# Reshaping a minibinder for a Flavobacterium AhpC/TSA family protein

A tryptophan on a loop, just ahead of a pair of closely spaced cysteines, is the most distinctive residue of this binding site. It belongs to the target, an AhpC/TSA family protein from Flavobacterium, whose designed partner is a 92-residue minibinder with three helices.

Target sequence: MRYFRFILILVLFSSFSVKAQDLITFKTYDELATYIKQNNSKPLVINFWATWCAPCVKELPYFEKLNQENKNVKVVLVSLDFEKQVESKLIPFLKKKKYTSTPIYLADKDYNTWLPKIDKNWSGSIPATVIFNQDKKIFVEQDFSSFEELNTFVNQSITK

Starting binder: EEEETEEEKEERRQKIVKVFEKMEDKFEEHDEEIKEVEENYDEEEAEEKKEKIYEKYAKKLNPLFKKLEELASNGKKKQPPQVIYNYLKGGQ

Computed backbone of the complex, before any changes:
Amino acid sequence: MRYFRFILILVLFSSFSVKAQDLITFKTYDELATYIKQNNSKPLVINFWATWCAPCVKELPYFEKLNQENKNVKVVLVSLDFEKQVESKLIPFLKKKKYTSTPIYLADKDYNTWLPKIDKNWSGSIPATVIFNQDKKIFVEQDFSSFEELNTFVNQSITK
Amino acid sequence: EEEETEEEKEERRQKIVKVFEKMEDKFEEHDEEIKEVEENYDEEEAEEKKEKIYEKYAKKLNPLFKKLEELASNGKKKQPPQVIYNYLKGGQ
Repeated sequence: MRYFRFILILVLFSSFSVKAQDLITFKTYDELATYIKQNNSKPLVINFWATWCAPCVKELPYFEKLNQENKNVKVVLVSLDFEKQVESKLIPFLKKKKYTSTPIYLADKDYNTWLPKIDKNWSGSIPATVIFNQDKKIFVEQDFSSFEELNTFVNQSITK
Repeated sequence: EEEETEEEKEERRQKIVKVFEKMEDKFEEHDEEIKEVEENYDEEEAEEKKEKIYEKYAKKLNPLFKKLEELASNGKKKQPPQVIYNYLKGGQ
């Protein structure tokens, strides 16, 4: 194999690594569940949202600020956007916002099966937030009005 | 305050999921109409037609968003039609 082809492959990997690391796509809930188990070294704050959900989008800056400023947690943003909107809406939105919070797209449409696995009382409405702290889980179906409200809730949730 | 039974919670979830399915169908229909206009008309004429498509689907989506908010928050948080229009056009 020629050295020129190796160099071209390495450049392409570098470019795709930057964009691929910005959005993780899971086709099934089981893949998300595995991610949660593998990323539980510190409390995991998961926000379920979509680009079409105005109250979800309004609070995203609070979650991003939490990720940047609260070193006790890791913030993950799980989009429930419809699959045909990923390229037209989700990816452009994330590129514009440049959030440091880990972005995940969950494509699993079997909502009635997987929503209860997050919380049996979850109606499926968004925004919704789940906090995993080791073996403990706290779930809320609410939006937050400020960073201070979110950060207080999170800190209280992880010190219990 | 009234507590929901487990059966009532499940029924509400199933209704929300059905609204998501209807929303997905309307977004797909919108995207297909946009694609057809972009393929068959020049840029200036296509832009005028796309504006009408954004308005058409904002009106079709509005009752679905209202139903979703009613099921989720007892009708407390609503998205106005202009928010839906801006979303379809590429804003927020």

Every structure and effect described here comes from computational prediction, not from measurement. Each variant mutates the baseline, meaning the best binder design so far.

## 1. Positions 23 and 87

What follows from M to F at position 23 and Y to T at position 87? M23 lies against target W52 and F82. Y87 touches target T51, W52 and K89 and hydrogen-bonds to T51, Q85 and, through its backbone, K89.

Result: The variant is a far poorer predicted binder, with no reliable placement on the target. Threonine lacks tyrosine's reach and phenylalanine is stiffer than methionine, so either could be responsible.

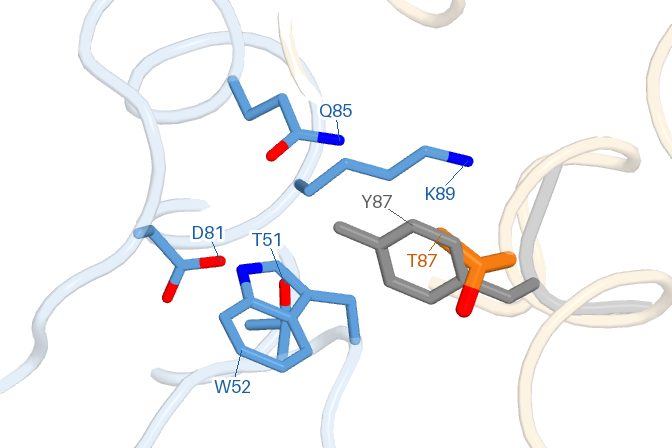
Y to T at position 87, overlaid on the earlier pose, with the old side chain gray, the new one orange and target T51, W52, Q85 and K89 blue. Throughout, dashed lines are the polar contacts of just the one model drawn; a bond that most other predictions lack is treated as absent in the text.

## 2. Positions 13, 24 and 68

How do R to M at position 13, E to I at position 24 and L to Y at position 68 fare? R13 rests on target L115, P116 and S123 and hydrogen-bonds to the K120 and W122 backbone. E24 touches target F82 and forms a salt bridge with K109, while L68 meets target W52.

Result: Together they are predicted to impair binding severely. The pose becomes uncertain, possibly because hydrophobic side chains cannot replace the polar links of R13 and E24.

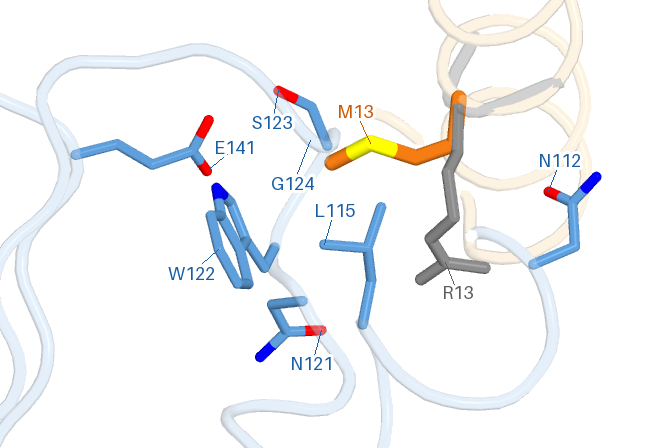
R to M at position 13, overlaid on the earlier pose near target L115, W122 and S123.

## 3. Positions 87 and 92

What about Y to F at position 87 with Q to R at position 92? Y87 hydrogen-bonds to target T51 and Q85, and the terminal Q92 leans on target F93.

Result: The modelled interface deteriorates. F87 keeps the ring packing and backbone bond but loses the bonds to target T51 and Q85, and R92 only grazes target V57. The tyrosine hydroxyl may matter, although its effect is not isolated.

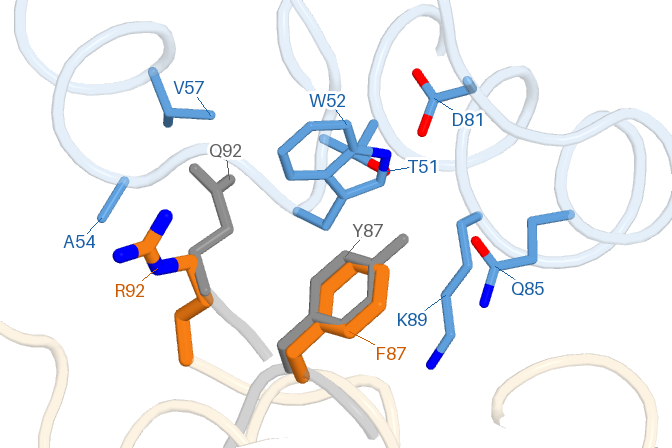
Y to F at position 87 and Q to R at position 92, with target T51, W52, V57 and Q85.

## 4. Position 27

What does F to K at position 27 do? This ring on the binder's first helix sits against target W52, F82 and Q85.

Result: The mutation is predicted to be very harmful, leaving no dependable pose. A charged lysine probably makes a poor neighbour for the target's aromatic rings.

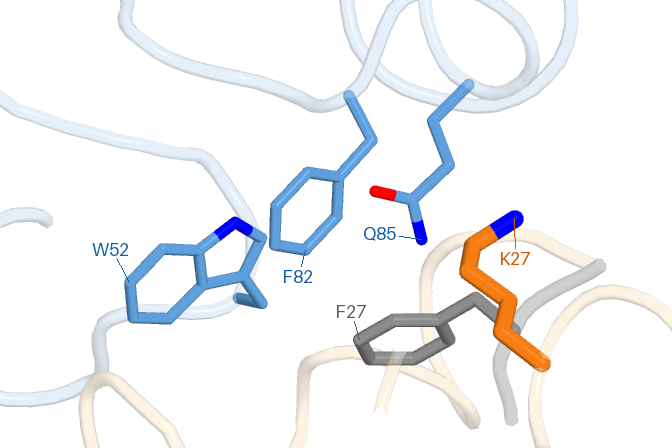
F to K at position 27, overlaid on the earlier pose beside target W52, F82 and Q85.

## 5. Position 88

How does the design respond to L to E at position 88? L88, in the third helix, hydrogen-bonds through its backbone to target K89.

Result: It is expected to be a weaker binder. The pose moves and E88 finds no lasting partner. Binder Y87 leaves target T51 and W52, though binder D31 gains a hydrogen bond to target Q85. Leucine may help hold its neighbour in place.

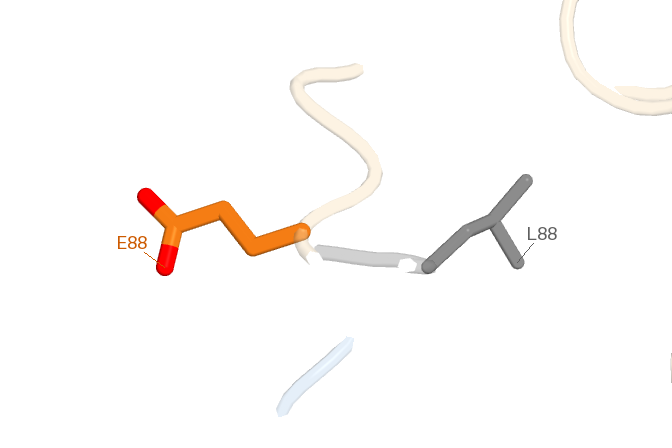
L to E at position 88, with the old binder overlaid on the new pose and no target residue close enough to draw.

## 6. Position 12

What comes of R to N at position 12, where the first helix just brushes target S123?

Result: The mutation is predicted to be harmless, but offers no clear gain and is not kept. N12 remains at the fringe, which may explain the tolerance. Elsewhere, binder N74 adds a hydrogen bond to the backbone of target E141.

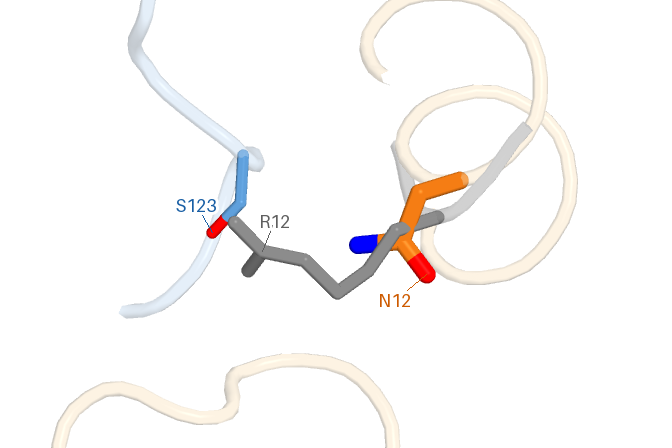
R to N at position 12, beside target S123.

## 7. Positions 12, 24 and 31

What happens with R to Y at position 12, E to M at position 24 and D to W at position 31? R12 and D31 skim target S123 and K84 respectively, while E24 touches target F82 and pairs with K109.

Result: Predicted binding is greatly impaired, and no trustworthy pose emerges. As in variant 2, the charge facing target K109 is removed, but the added bulky rings could also be to blame.

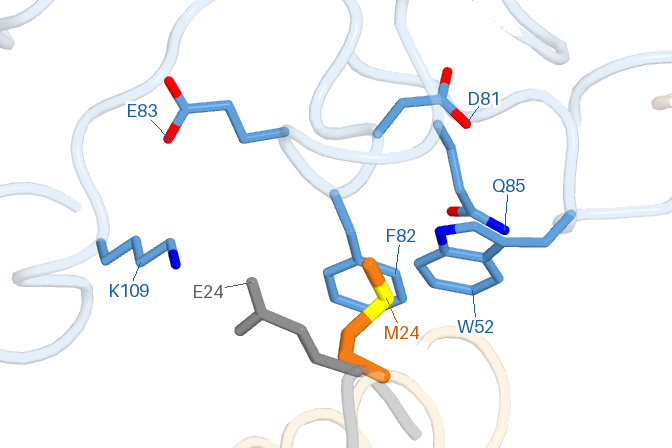
E to M at position 24, overlaid on the earlier pose near target F82 and K109.

## 8. Positions 13 and 92

How do R to Y at position 13 and Q to V at position 92 compare with the baseline? R13 spans target L115, P116, K120, W122 and S123, and Q92 meets target F93.

Result: This is a much poorer predicted binder. In a shifted pose, Y13 reaches target N112 but loses K120 and S123, while V92 has no stable contact. Binder I16 also leaves target S123. A rigid ring may be unable to mimic arginine, though both mutations could contribute.

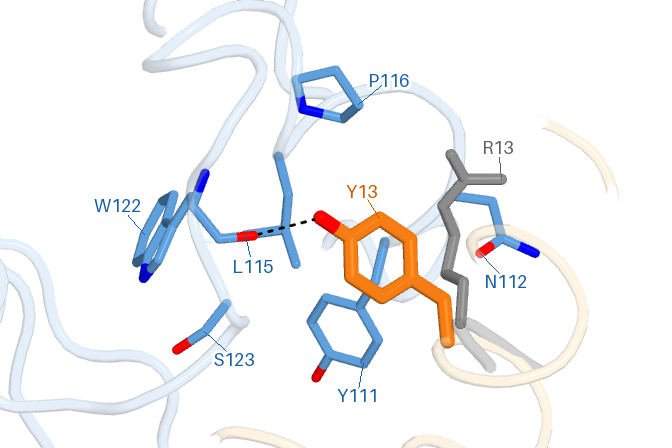
R to Y at position 13, with the old binder overlaid on the new pose near target N112, L115, P116 and W122.

## 9. Position 17

What is the effect of V to N at position 17, where the first helix rests on target Y111?

Result: The modelled interface deteriorates sharply. N17 still touches target Y111, and binder F20 gains target F82, so the contacts do not explain the drop. One possibility is the cost of burying a polar amide.

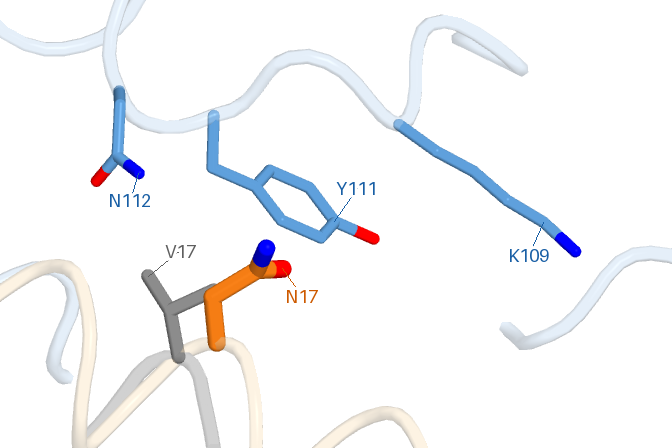
V to N at position 17, with target K109, Y111 and N112.

## 10. Position 28

What about E to N at position 28? This first-helix glutamate lies along target K84 and forms a salt bridge with it.

Result: The mutation is predicted to improve binding and enters the baseline. N28 still touches target K84, without the salt bridge. Target Q85 now hydrogen-bonds to binder N28 and D31 instead of Y87, suggesting that the shorter amide suits this polar edge.

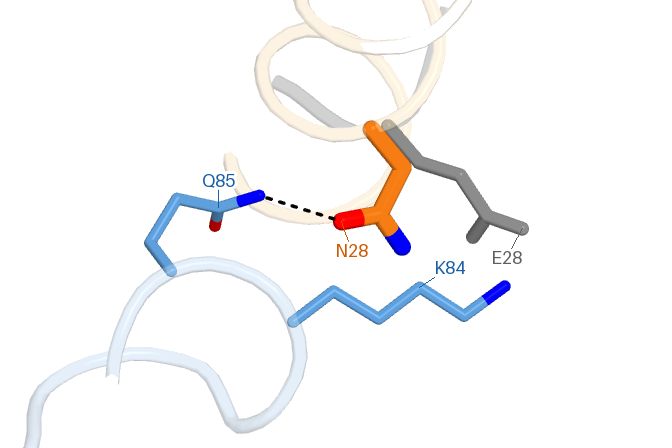
E to N at position 28, beside target K84 and Q85.

## 11. Position 14

How does Q to Y at position 14 fare, given that Q14 only skims target N112?

Result: Predicted binding is essentially unchanged, and the baseline stays. Y14 also scarcely reaches target N112, so its ring seems to find little to cover.

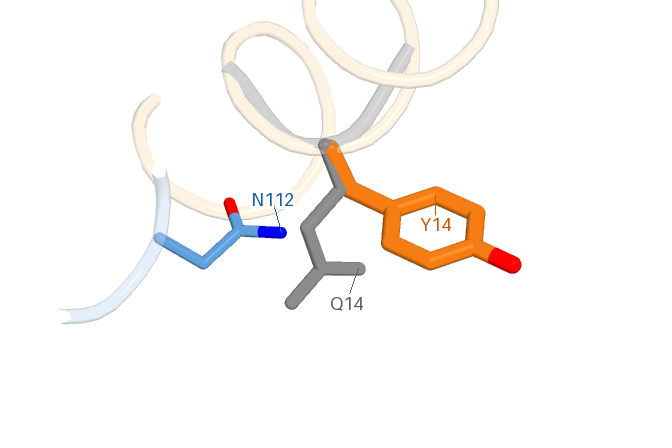
Q to Y at position 14, beside target N112.

## 12. Positions 12, 13 and 24

What follows from R to Q at position 12, R to S at position 13 and E to W at position 24? In this baseline, R12 hydrogen-bonds to target S123, R13 covers target L115, P116 and S123, and E24 engages target F82 and K109.

Result: The variant is expected to be a far weaker binder and cannot be placed reliably. Losing R13's reach or E24's charge is a plausible cause, since position 12 tolerates an amide in variant 6.

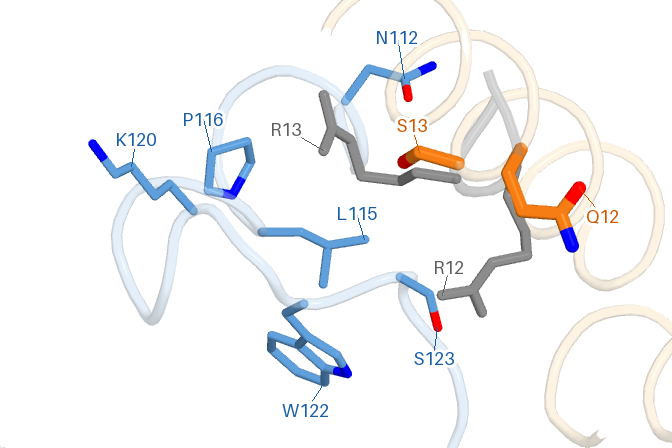
R to S at position 13 and R to Q at position 12, overlaid on the earlier pose near target L115, P116 and S123.

## 13. Positions 76 and 77

What do K to Q at position 76 and K to F at position 77 do? In this binder loop, K76 has no consistent partner and K77 grazes target Q142.

Result: The modelled interface improves, and both mutations are carried forward. Q76 touches target S125 and P127 and hydrogen-bonds to the P127 and E141 backbone. F77 meets target W52, S125 and I126, while binder L68 loses target W52. The pair probably helps by drawing a little-used loop into the interface.

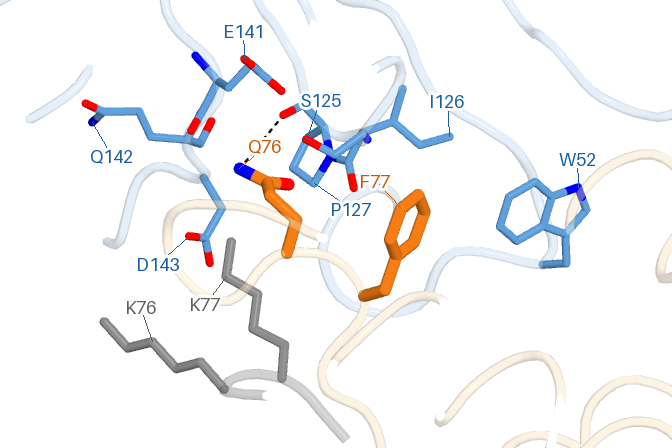
K to F at position 77 and K to Q at position 76, with the old binder overlaid on the new pose near target W52, S125, P127 and E141.

## 14. Positions 14, 16 and 73

What happens with Q to K at position 14, I to T at position 16 and S to P at position 73? I16 rests on target S123, while Q14 and the loop residue S73 brush target N112 and E141 respectively.

Result: This better predicted binder becomes the baseline. T16 hydrogen-bonds to the backbone of target S123 and touches G124, P73 sits against target S123 and E141, and K14 stays peripheral. Binder E6 gains a salt bridge with target K120. The new hydroxyl and a stiffer loop may both help, but neither is tested alone.

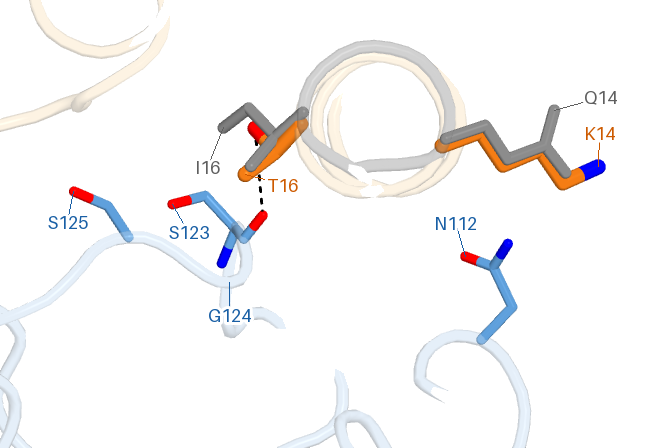
I to T at position 16 and Q to K at position 14, with target N112, S123 and G124.

## 15. Positions 72 and 88

How about A to Y at position 72 with L to W at position 88? A72 now lightly touches target S125, and L88 has its backbone bond to target K89.

Result: The pair is predicted to be very harmful. Y72 contacts target S123 and S125 and bonds to the S123 backbone, while binder T16 loses its own bond there. W88 merely grazes target K89. The larger rings may disturb existing interactions at either site.

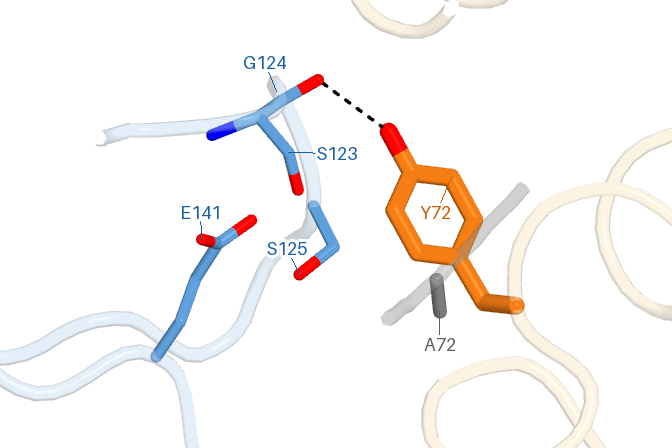
A to Y at position 72, with target S123, G124, S125 and E141.

## 16. Positions 76, 77 and 79

What comes of Q to R at position 76, F to L at position 77 and Q to P at position 79? Q76 currently hydrogen-bonds to target S125 and E141, F77 lies on target W52, C53 and P55, and Q79 bonds to the backbone of target W52 and A54.

Result: These mutations are predicted to impair binding. R76 bonds to the target backbone at I126, P127 and E141, but L77 and P79 make no lasting contact. Releasing the target's tryptophan region probably outweighs the new bonds.

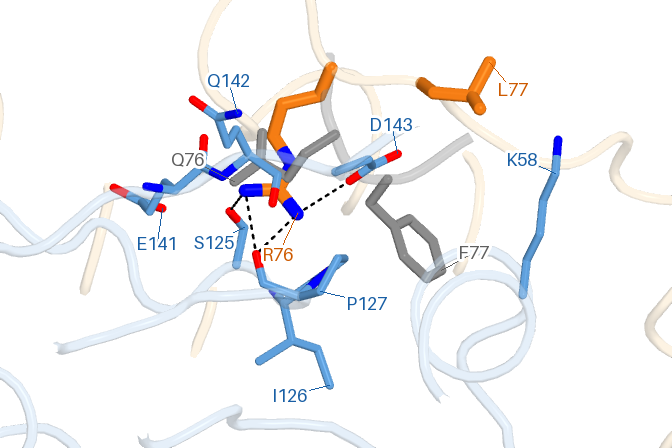
Q to R at position 76 and F to L at position 77, with target S125, I126, P127 and E141.

## 17. Positions 27 and 91

How do F to I at position 27 and G to Y at position 91 fare? F27 contacts target W52, F82 and Q85, while G91, ending the third helix, skims target S88 and K89.

Result: The pair is predicted to be harmless, without displacing the baseline. I27 keeps target F82 and Q85 but loses W52, and Y91 just reaches target K96. Set beside variant 4, this suggests that position 27 needs hydrophobic character more than a ring.

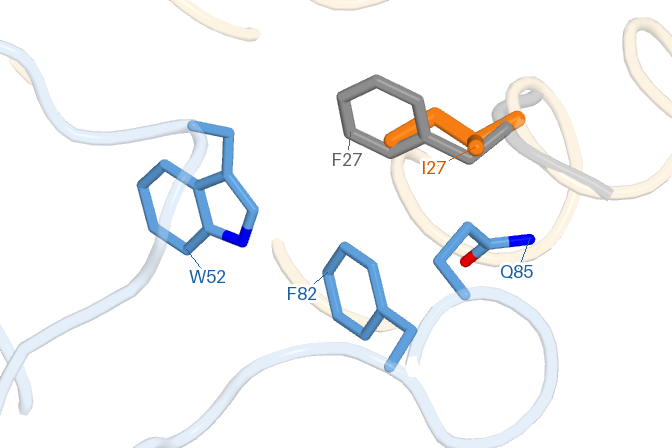
F to I at position 27, with target W52, F82 and Q85.

## 18. Position 14

What does K to N at position 14 do, where lysine makes only glancing contact with target N112?

Result: Predicted binding stays about level, so K14 remains. N14 hydrogen-bonds to target N112, but binder R13 and V17 lose their contacts with it. These and other nearby exchanges may cancel out.

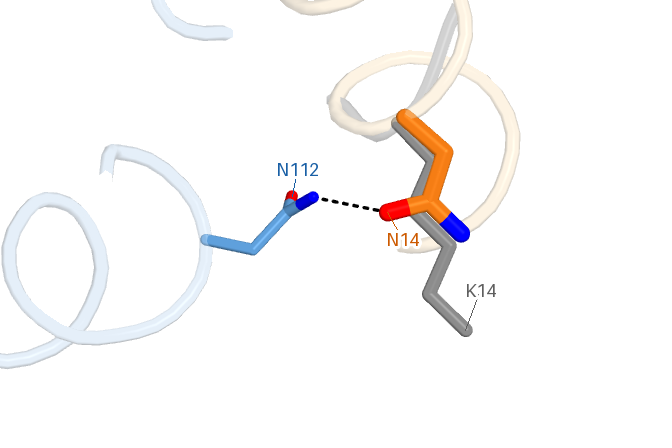
K to N at position 14, beside target N112.

## Which design comes out ahead?

Variant 14 is the best overall and a far better predicted binder than the start. It carries Q to K at position 14, I to T at position 16, E to N at position 28, S to P at position 73, K to Q at position 76 and K to F at position 77.

Final binder: EEEETEEEKEERRKKTVKVFEKMEDKFNEHDEEIKEVEENYDEEEAEEKKEKIYEKYAKKLNPLFKKLEELAPNGQFKQPPQVIYNYLKGGQ

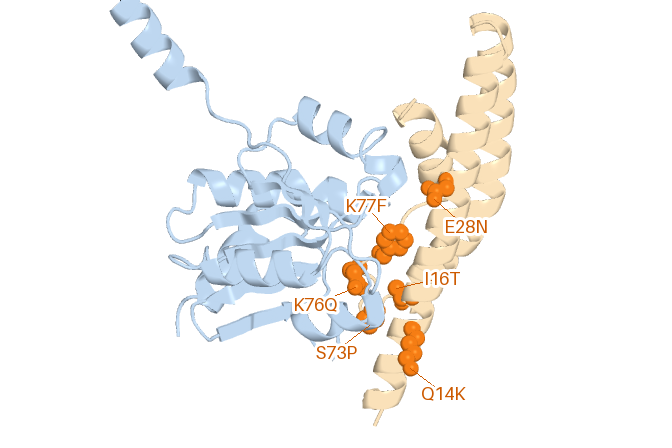
The final complex, with the target pale blue, the binder pale orange and side chains that differ from the start as orange spheres.

## What does this target want from a binder?

The predictions favor a hydrophobic cover over target W52 and F82, supplied by binder F20, M23, F27, F65, L68, F77 and Y87. Position 27 appears to accept isoleucine too, while position 17 prefers valine to asparagine against target Y111.

Around this core, they favor well-placed polar groups: R13 reaching across target L115 and P116, E24 facing target K109, N28 beside target Q85, and the Y87 hydroxyl at target T51. Binder T16, Q76 and Q79 add hydrogen bonds, often to exposed target backbone, with P73 resting against target S123 and E141. Apart from N28, these preferences come from combined mutations and are less certain individually.

Binder positions 12 and 14 allow some freedom. The predictions argue against lysine at 27, glutamate in place of L88, bulky rings at 72 and 88 together, and combinations that remove R13, E24, Y87 or the loop contacts of F77 and Q79.